Researcher: The target is the heme-degrading monooxygenase HmoA from Actinomycetes: MSRLRVLVYAAAPESDPDAVSAAYRRISEALRGTPGLLGNELLRSTLDDGAFLVMSEWESREAFEGWEQGSSHRDTTAPLRPFQDASKGRPFGIYQVVASY

The starting binder is a nanobody of 121 residues: EVQLVESGGGVVQPGGSLRLSCAASGFTISDYILYWYRQAAGIERELIASINIAGVTNYVDSVKGRFTISRDNSENTMYLQMNSLRAEDTGLYYCAALRIKDRLFDWEEYWGQGTLVTVSS

The two are predicted to dock like this:
Amino acid sequence: MSRLRVLVYAAAPESDPDAVSAAYRRISEALRGTPGLLGNELLRSTLDDGAFLVMSEWESREAFEGWEQGSSHRDTTAPLRPFQDASKGRPFGIYQVVASY
Amino acid sequence: EVQLVESGGGVVQPGGSLRLSCAASGFTISDYILYWYRQAAGIERELIASINIAGVTNYVDSVKGRFTISRDNSENTMYLQMNSLRAEDTGLYYCAALRIKDRLFDWEEYWGQGTLVTVSS
């Protein structure tokens, strides 16, 4: 029950529908080998055109916070910042895994 | 000193239009996600429109097709064009701006004080 899911909501403009995917590729290259990172995926909404979700899974909250407090995380995530989507009030969500089947 | 100041509210007939403005001072809106919220009497504040840094907009269903959010970074101002107004659009309208700083838990969020919109015959 210690795993953490971090969700970053993004939206691509119609004029550049690949913008989020391109930003994600740059981020994913920089994340390779990150301690405590279990997985990272880009999800495209099937209901809302141009809406995306970057979902990462971490061993623990401490692993995520350790990475976020490191010197390189700001530069690693910069490519996605223009496309952050606040339609849900915040462009991110953080969830602790409380059940798995 | 950071401020967001709404203007353009007023009394309008059903079917009418209003254009709300939100002028920022003390910071530059270009790095911020921008929002409009509204609050009817006795109800919690509702997010109705947002526009991200790249210009992508989102709306709640009740205003889609009638309201348009926009930003003018050169005038440091955001707008809400409200068309085909209905009685249920009556409320206090707030603008807001948000930027993620260094960490997800460390963001800047600024709010205006609101401008009143009344839709009545």
């Amino acid at each position: 029950m210690s795993r953490l899911r971090v969700l970053v909501y993004a939206a691509a403009p119609e004029s550049d529908p690949d913008a989020v995917s391109a930003a994600y590729r740059r981020i994913s290259e920089a994340l390779r080998g990150t301690p405590g990172l279990l997985g990272n995926e880009l999800l495209r909404s099937t209901l809302d055109d141009g809406a995306f979700l970057v979902m990462s899974e971490w061993e623990s909250r401490e692993a995520f916070e350790g990475w976020e407090q490191g010197s390189s995380h700001r530069d690693t995530t910069a490519p996605l910042r223009p496309f952050q989507d606040a339609s849900k009030g915040r462009p991110f969500g953080i969830y602790q895994v409380v059940a798995s089947y | 000193e950071v401020q967001l100041v709404e203007s353009g509210g007023g009394v309008v007939q059903p079917g009418g239009s209003l254009r709300l403005s939100c002028a920022a001072s003390g910071f530059t809106i270009s790095d911020y996600i921008l929002y409009w919220y509204r609050q009817a009497a006795g109800i919690e504040r509702e997010l109705i429109a947002s526009i991200n840094i790249a210009g992508v907009t989102n709306y709640v269903d009740s205003v889609k097709g009638r309201f348009t959010i926009s930003r003018d970074n050169s005038e440091n101002t955001m707008y809400l064009q409200m068309n085909s107004l209905r009685a249920e659009d009556t409320g206090l309208y707030y603008c807001a701006a948000l930027r993620i700083k260094d960490r997800l838990f460390d963001w800047e969020e600024y709010w205006g004080q609101g401008t009143l919109v009344t839709v009545s015959s």

Where does it sit?

Modeller: Its CDR1 and CDR2 loops lie along the target stretch from P82 to P91. CDR3 covers a hydrophobic patch of target F64, F92 and I94 and reaches the helical residues E68, H73 and R74. Numbering is sequential along each chain and follows no antibody scheme. All structures and outcomes here are computed predictions, untested by experiment.

Researcher: Each round builds on the best design so far, the baseline. If W107->S were made, would binding suffer?

Modeller: No, it is predicted to hold steady. In CDR3, W107 rests against target R90 and F92, while serine finds no lasting partner. The large ring appears dispensable, but a tie leaves the baseline unchanged.

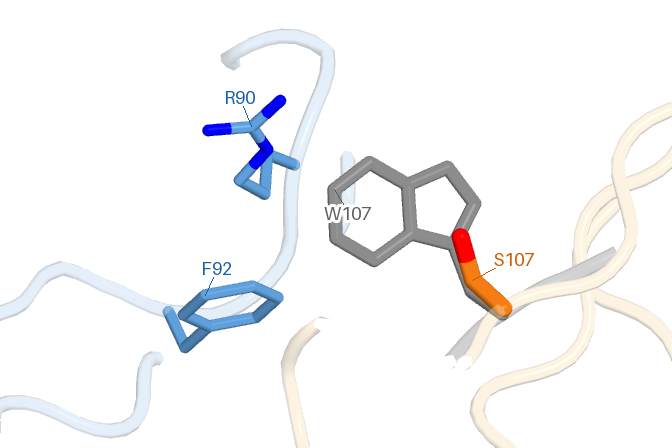
W107->S beside target R90 and F92, with the old side chain gray, the new one orange and target residues blue. Dashes in these pictures mark polar contacts in a single prediction; the text goes by what most predictions agree on, which may be fewer bonds.

Researcher: Does L98->F help, hurt or make no difference?

Modeller: It is neutral in the predictions. This CDR3 leucine touches target P91, and phenylalanine reaches R90 too. However, binder I100 leaves P91 and binder N52 loses its hydrogen bond to target F83, perhaps cancelling the gain.

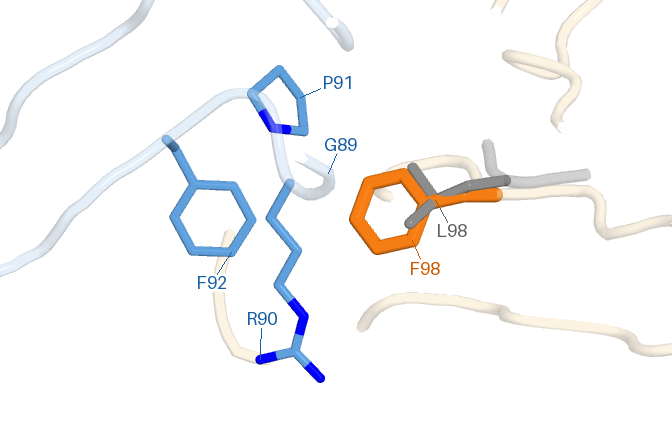
L98->F with target G89, R90, P91 and F92.

Researcher: Does the I53->L variant bind more tightly than the baseline?

Modeller: No, predicted binding is essentially unchanged. Leucine gives up this CDR2 position's contact with target P82. Other contacts shift both ways: binder S50 gains a hydrogen bond to target A86, while binder N52 loses its bond to F83.

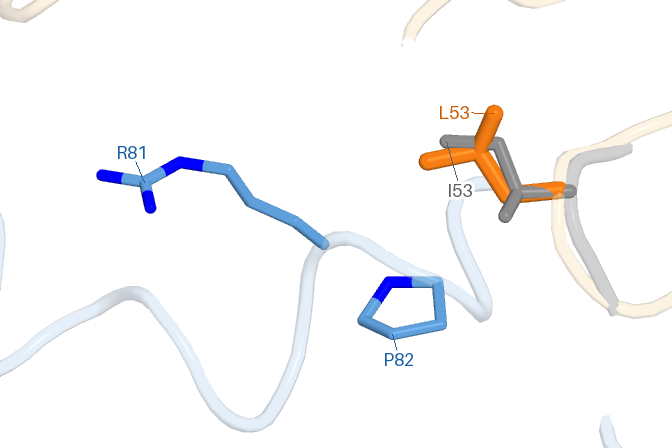
I53->L near target R81 and P82.

Researcher: Does D102->Q outperform the baseline?

Modeller: No, they are expected to perform alike. Glutamine removes the charge behind a CDR3 salt bridge to target R74 but keeps the backbone hydrogen bond to H73. That suggests the bridge contributes little.

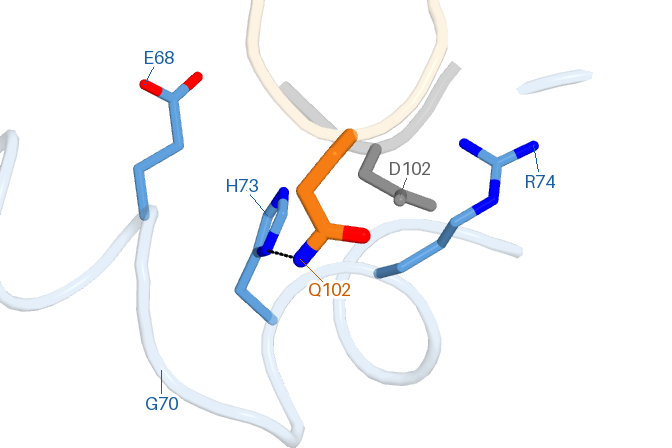
D102->Q with target E68, H73 and R74.

Researcher: Is binding preserved with N58->S?

Modeller: Yes, essentially preserved, as modelled. N58 in CDR2 leans on target S87, and the shorter serine only grazes it, at no apparent cost.

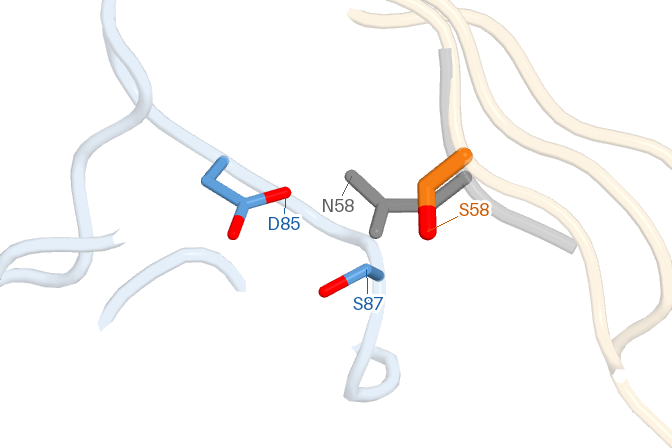
N58->S beside target D85 and S87.

Researcher: Would I33->L/L104->Y hurt the binder's grip?

Modeller: No, the computed grip holds steady. In CDR1, L33 keeps isoleucine's contacts with target Q84, A86 and P91. In CDR3, Y104 trades target F64 and I94 for V8, retaining F92 and the backbone bond to E68. The patch seems able to accommodate a larger residue.

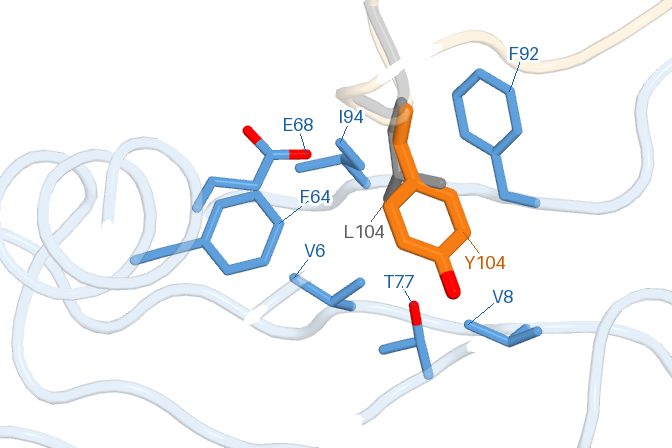
L104->Y among target V8, F64, E68, F92 and I94.

Researcher: If W107->D were made, would binding suffer?

Modeller: No, the prediction stays level. Aspartate exchanges the ring's packing against target R90 and F92 for a salt bridge with R90. A negative charge suits that arginine, yet offers no net advantage as neighbouring contacts rearrange.

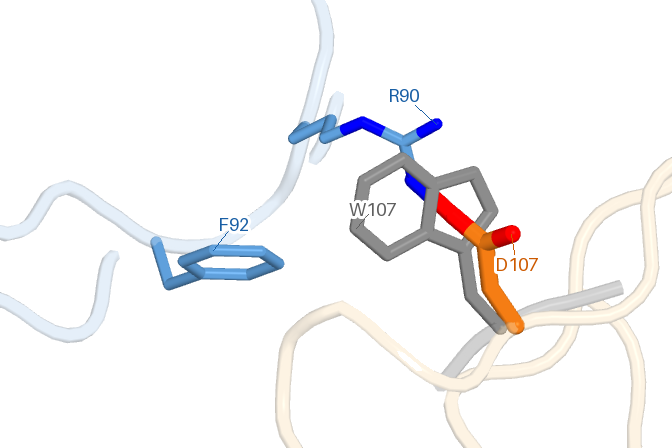
W107->D with target R90 and F92.

Researcher: How does Y35->F/K101->I rate?

Modeller: Neutral, by prediction. Without the hydroxyl, CDR1 position 35 loses its hydrogen bond to the target G89 backbone but still lies against A86 and G89. In CDR3, I101 loses the backbone bond to target R74 and only brushes R74 and R81.

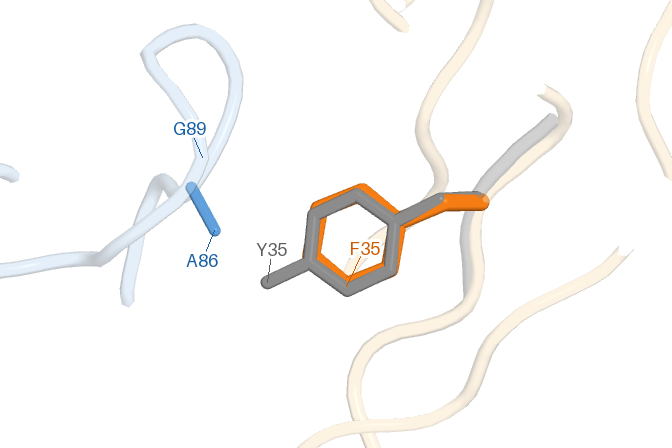
Y35->F beside target A86 and G89.

Researcher: Does N58->D/I100->N bind more tightly?

Modeller: No, modelled binding is about the same. Binder D58 still meets target S87. In CDR3, N100 swaps nonpolar contact with target P91 and F92 for hydrogen bonds to R74 and Q84, so polar contacts may compensate for lost packing.

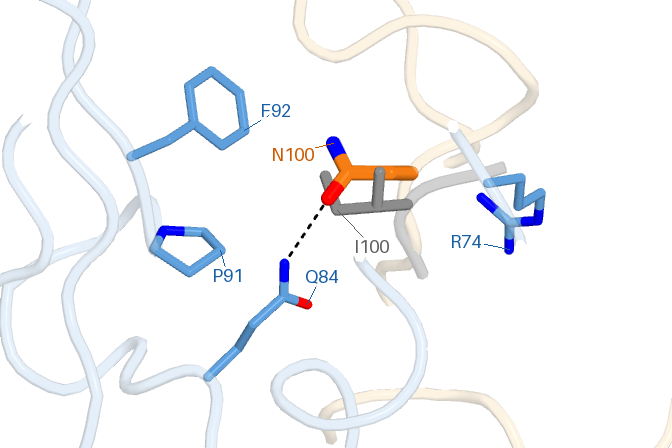
I100->N among target R74, Q84, P91 and F92.

Researcher: Does I100->S/D102->G outperform the baseline?

Modeller: No, they perform alike in the predictions. Binder S100 loses target P91 and F92 and scarcely reaches R74. Binder G102 drops the salt bridge but keeps the bond to target H73, which needs no side chain. Neither original side chain looks essential.

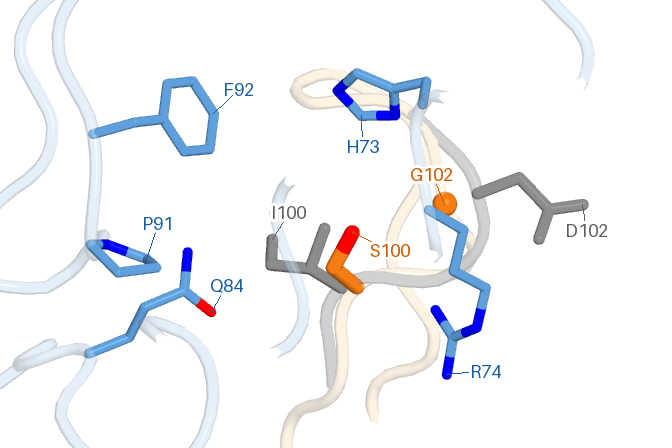
I100->S/D102->G with target H73, R74, P91 and F92.

Researcher: Is binding preserved with N52->I?

Modeller: Yes, it is predicted to be largely preserved. N52 in CDR2 hydrogen-bonds to the backbone of target F83 and Q84. Isoleucine's side chain cannot, but it nestles against the same residues, which may make up the difference.

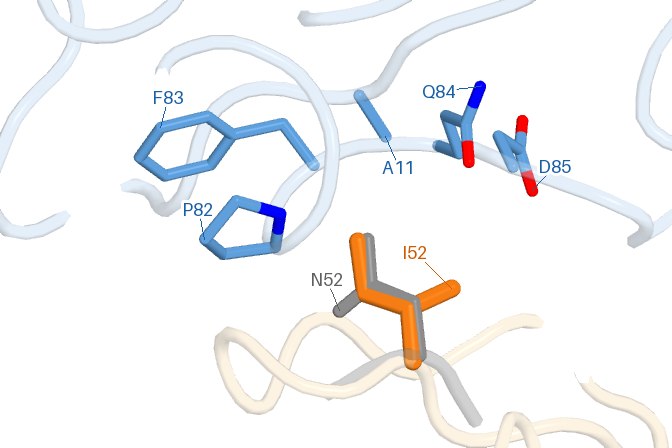
N52->I near target P82, F83, Q84 and D85.

Researcher: Would N58->K hurt the grip?

Modeller: No, it is predicted to improve it. Lysine keeps the contact with target S87 and adds a hydrogen bond to the D49 backbone. Its reach and positive charge plausibly suit this acidic loop, and neither serine nor aspartate offers those. K58 enters the baseline.

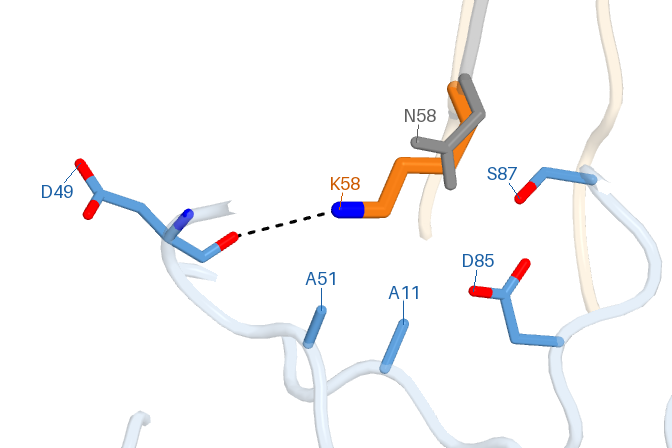
N58->K with target D49, D85 and S87.

Researcher: If N52->P/K101->T were made, would binding suffer?

Modeller: Yes, predicted binding suffers greatly. Neither new residue holds a stable contact, so the bonds to target F83, Q84 and R74 vanish. Binder I53 also leaves target P82, and binder A54 loses its backbone bond there. Proline may distort CDR2, though this round cannot separate the replacements.

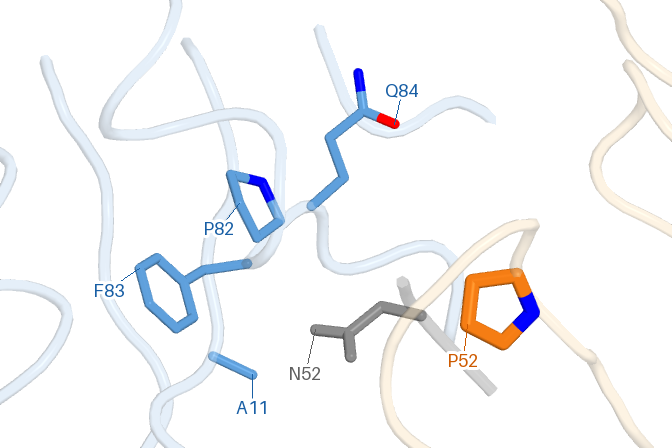
N52->P beside target P82, F83 and Q84.

Researcher: Does N52->L/L104->K help, hurt or neither?

Modeller: Neither, as computed. Binder L52 touches target F83 and D85 in place of asparagine's hydrogen bonds. Binder K104 keeps its backbone bond to target E68 but leaves the hydrophobic patch. In CDR1, I33 loses contacts while Y35 gains some. The contacts don't readily explain why so much loss is tolerated.

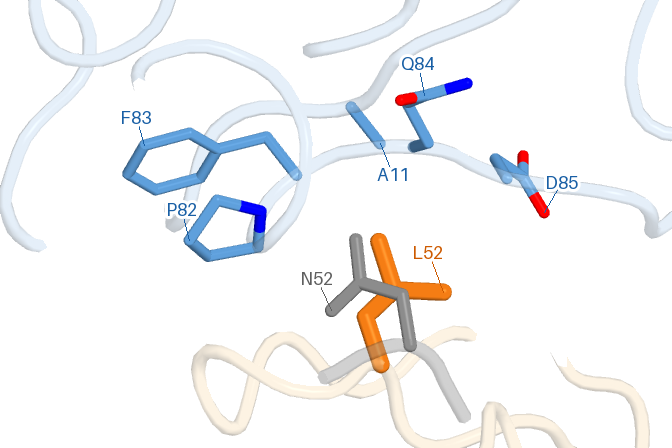
N52->L with target F83, Q84 and D85.

Researcher: Does N52->F bind more tightly than the baseline?

Modeller: No, predicted binding is far weaker. The binder can no longer be placed reliably, so there are no new contacts to interpret. The rigid ring may be too bulky for the space asparagine occupies beside target F83 and Q84.

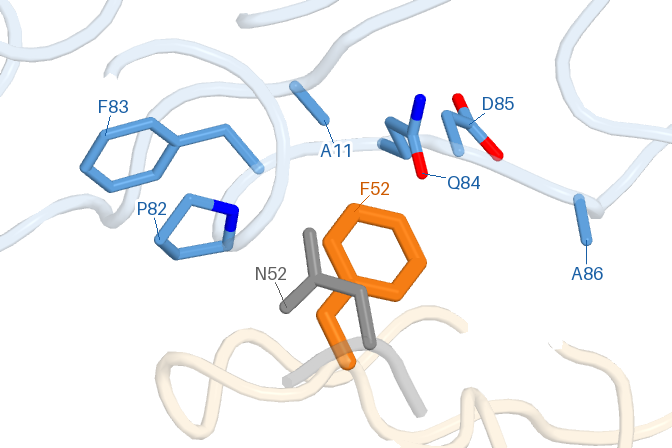
N52->F near target F83, Q84, D85 and A86.

Researcher: Does I53->Y outperform the baseline?

Modeller: No, it is predicted to underperform by a wide margin. Tyrosine spreads over target R81, P82 and Q84, but the backbone bond that I53 makes to P82 in this baseline disappears, as does binder N52's bond to F83. The ring may push CDR2 out of alignment.

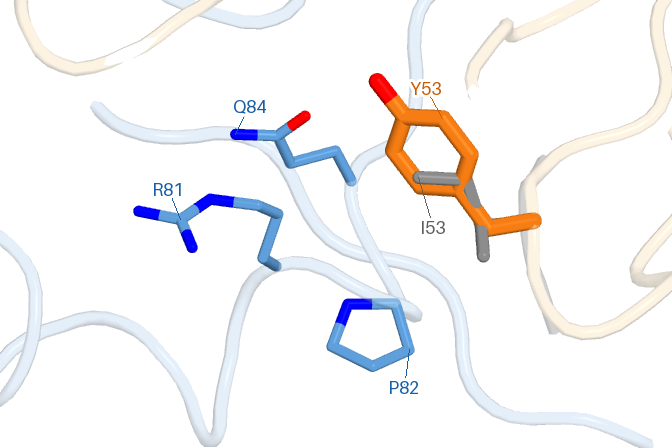
I53->Y against target R81, P82 and Q84.

Researcher: Is binding preserved with L98->F/F105->L?

Modeller: Preserved and improved, the predictions say. Binder F98 adds target R90 to its P91 contact, while L105, also in CDR3, trades target R61 for F92 and keeps I94. Binder D102's salt bridge is lost along the way. Since L98->F alone is neutral on the starting design, the gain could come from L105, the pairing or the changed background. Both replacements join the baseline.

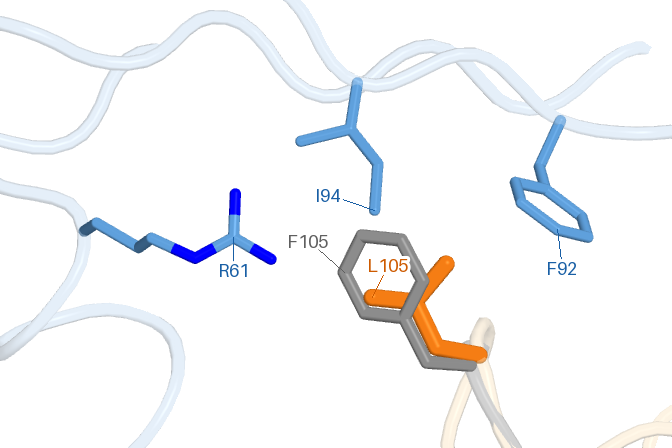
F105->L with target R61, F92 and I94.

Researcher: Would Y35->F alone hurt the grip?

Modeller: No, the modelled grip improves. Both rings touch target A86, and in this baseline tyrosine has no bond to G89. Shedding an unpaired hydroxyl may help, whereas the earlier, neutral pairing with K101->I gives up a bonded one. No new contact accounts for the gain. F35 is carried forward.

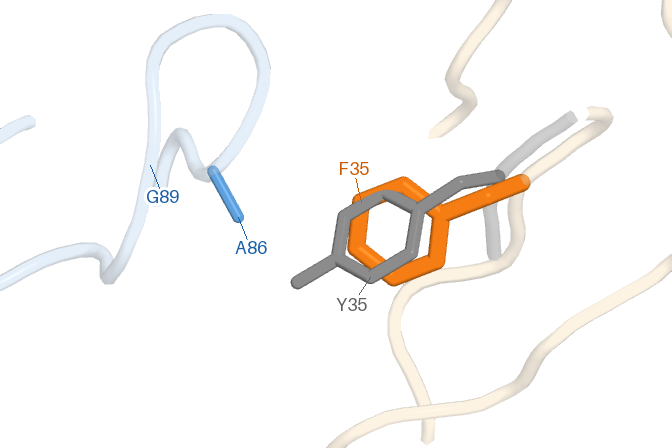
Y35->F near target A86 and G89.

Researcher: If N52->L were made alone, would binding suffer?

Modeller: Yes, it is predicted to weaken. Leucine lies against target F83, Q84 and D85 without asparagine's hydrogen bonds. Binder I53 loses its backbone bond to target P82, and binder K58 moves its salt bridge from target D48 to D85. Given the earlier tie alongside L104->K, leucine's cost seems to depend on the surrounding sequence. N52 stays.

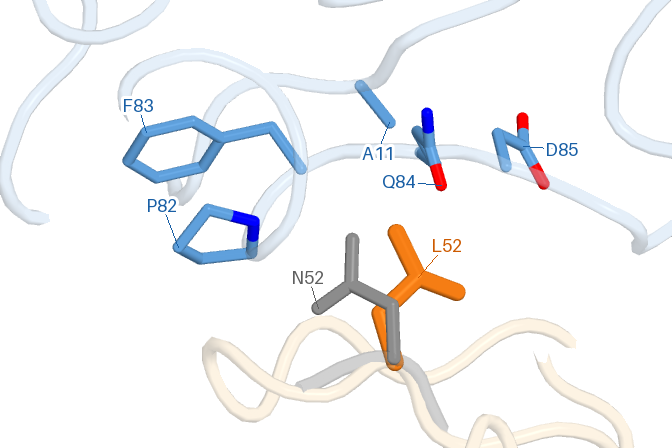
N52->L among target A11, P82, F83, Q84 and D85.

Researcher: Which design comes out best overall?

Modeller: The one carrying Y35->F/N58->K/L98->F/F105->L, which has a confidently modelled interface and is predicted to bind far better than the start: EVQLVESGGGVVQPGGSLRLSCAASGFTISDYILFWYRQAAGIERELIASINIAGVTKYVDSVKGRFTISRDNSENTMYLQMNSLRAEDTGLYYCAAFRIKDRLLDWEEYWGQGTLVTVSS

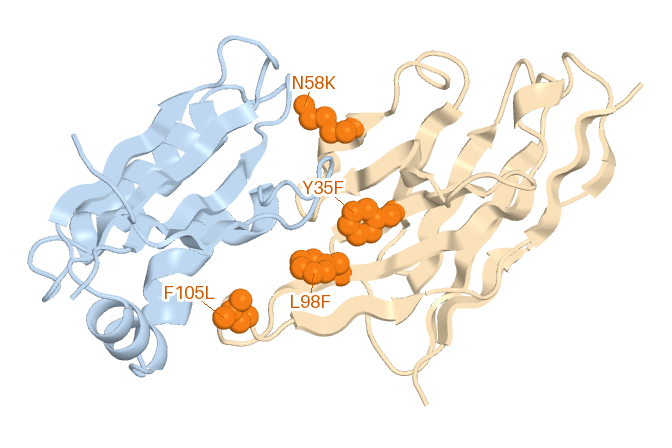
The whole final complex, with the target pale blue, the binder pale orange and side chains that differ from the start as orange spheres.

Researcher: So what does this target want from a binder?

Modeller: The predictions favor a CDR2 fitted closely to the backbone of target P82 to Q84, with binder N52, I53 and A54 supplying hydrogen bonds. They also favor a long, positive side chain at binder position 58, where lysine ends up paired with target D48.

Around that, they favor nonpolar packing: binder F35 on target A86, binder F98 against target R90 and P91, and binder L104 and L105 over target F92 and I94. The support for F98 and L105 is as a pair, and F35 helps with those and K58 already present. Binder positions 100, 102, 104 and 107 accept quite different side chains without a predicted gain.

The main things to avoid are aromatic rings at binder positions 52 and 53, and probably proline at 52. Aliphatic residues at 52 sometimes match asparagine but never beat it, so the predictions favor keeping that position small and able to hydrogen-bond to the target backbone.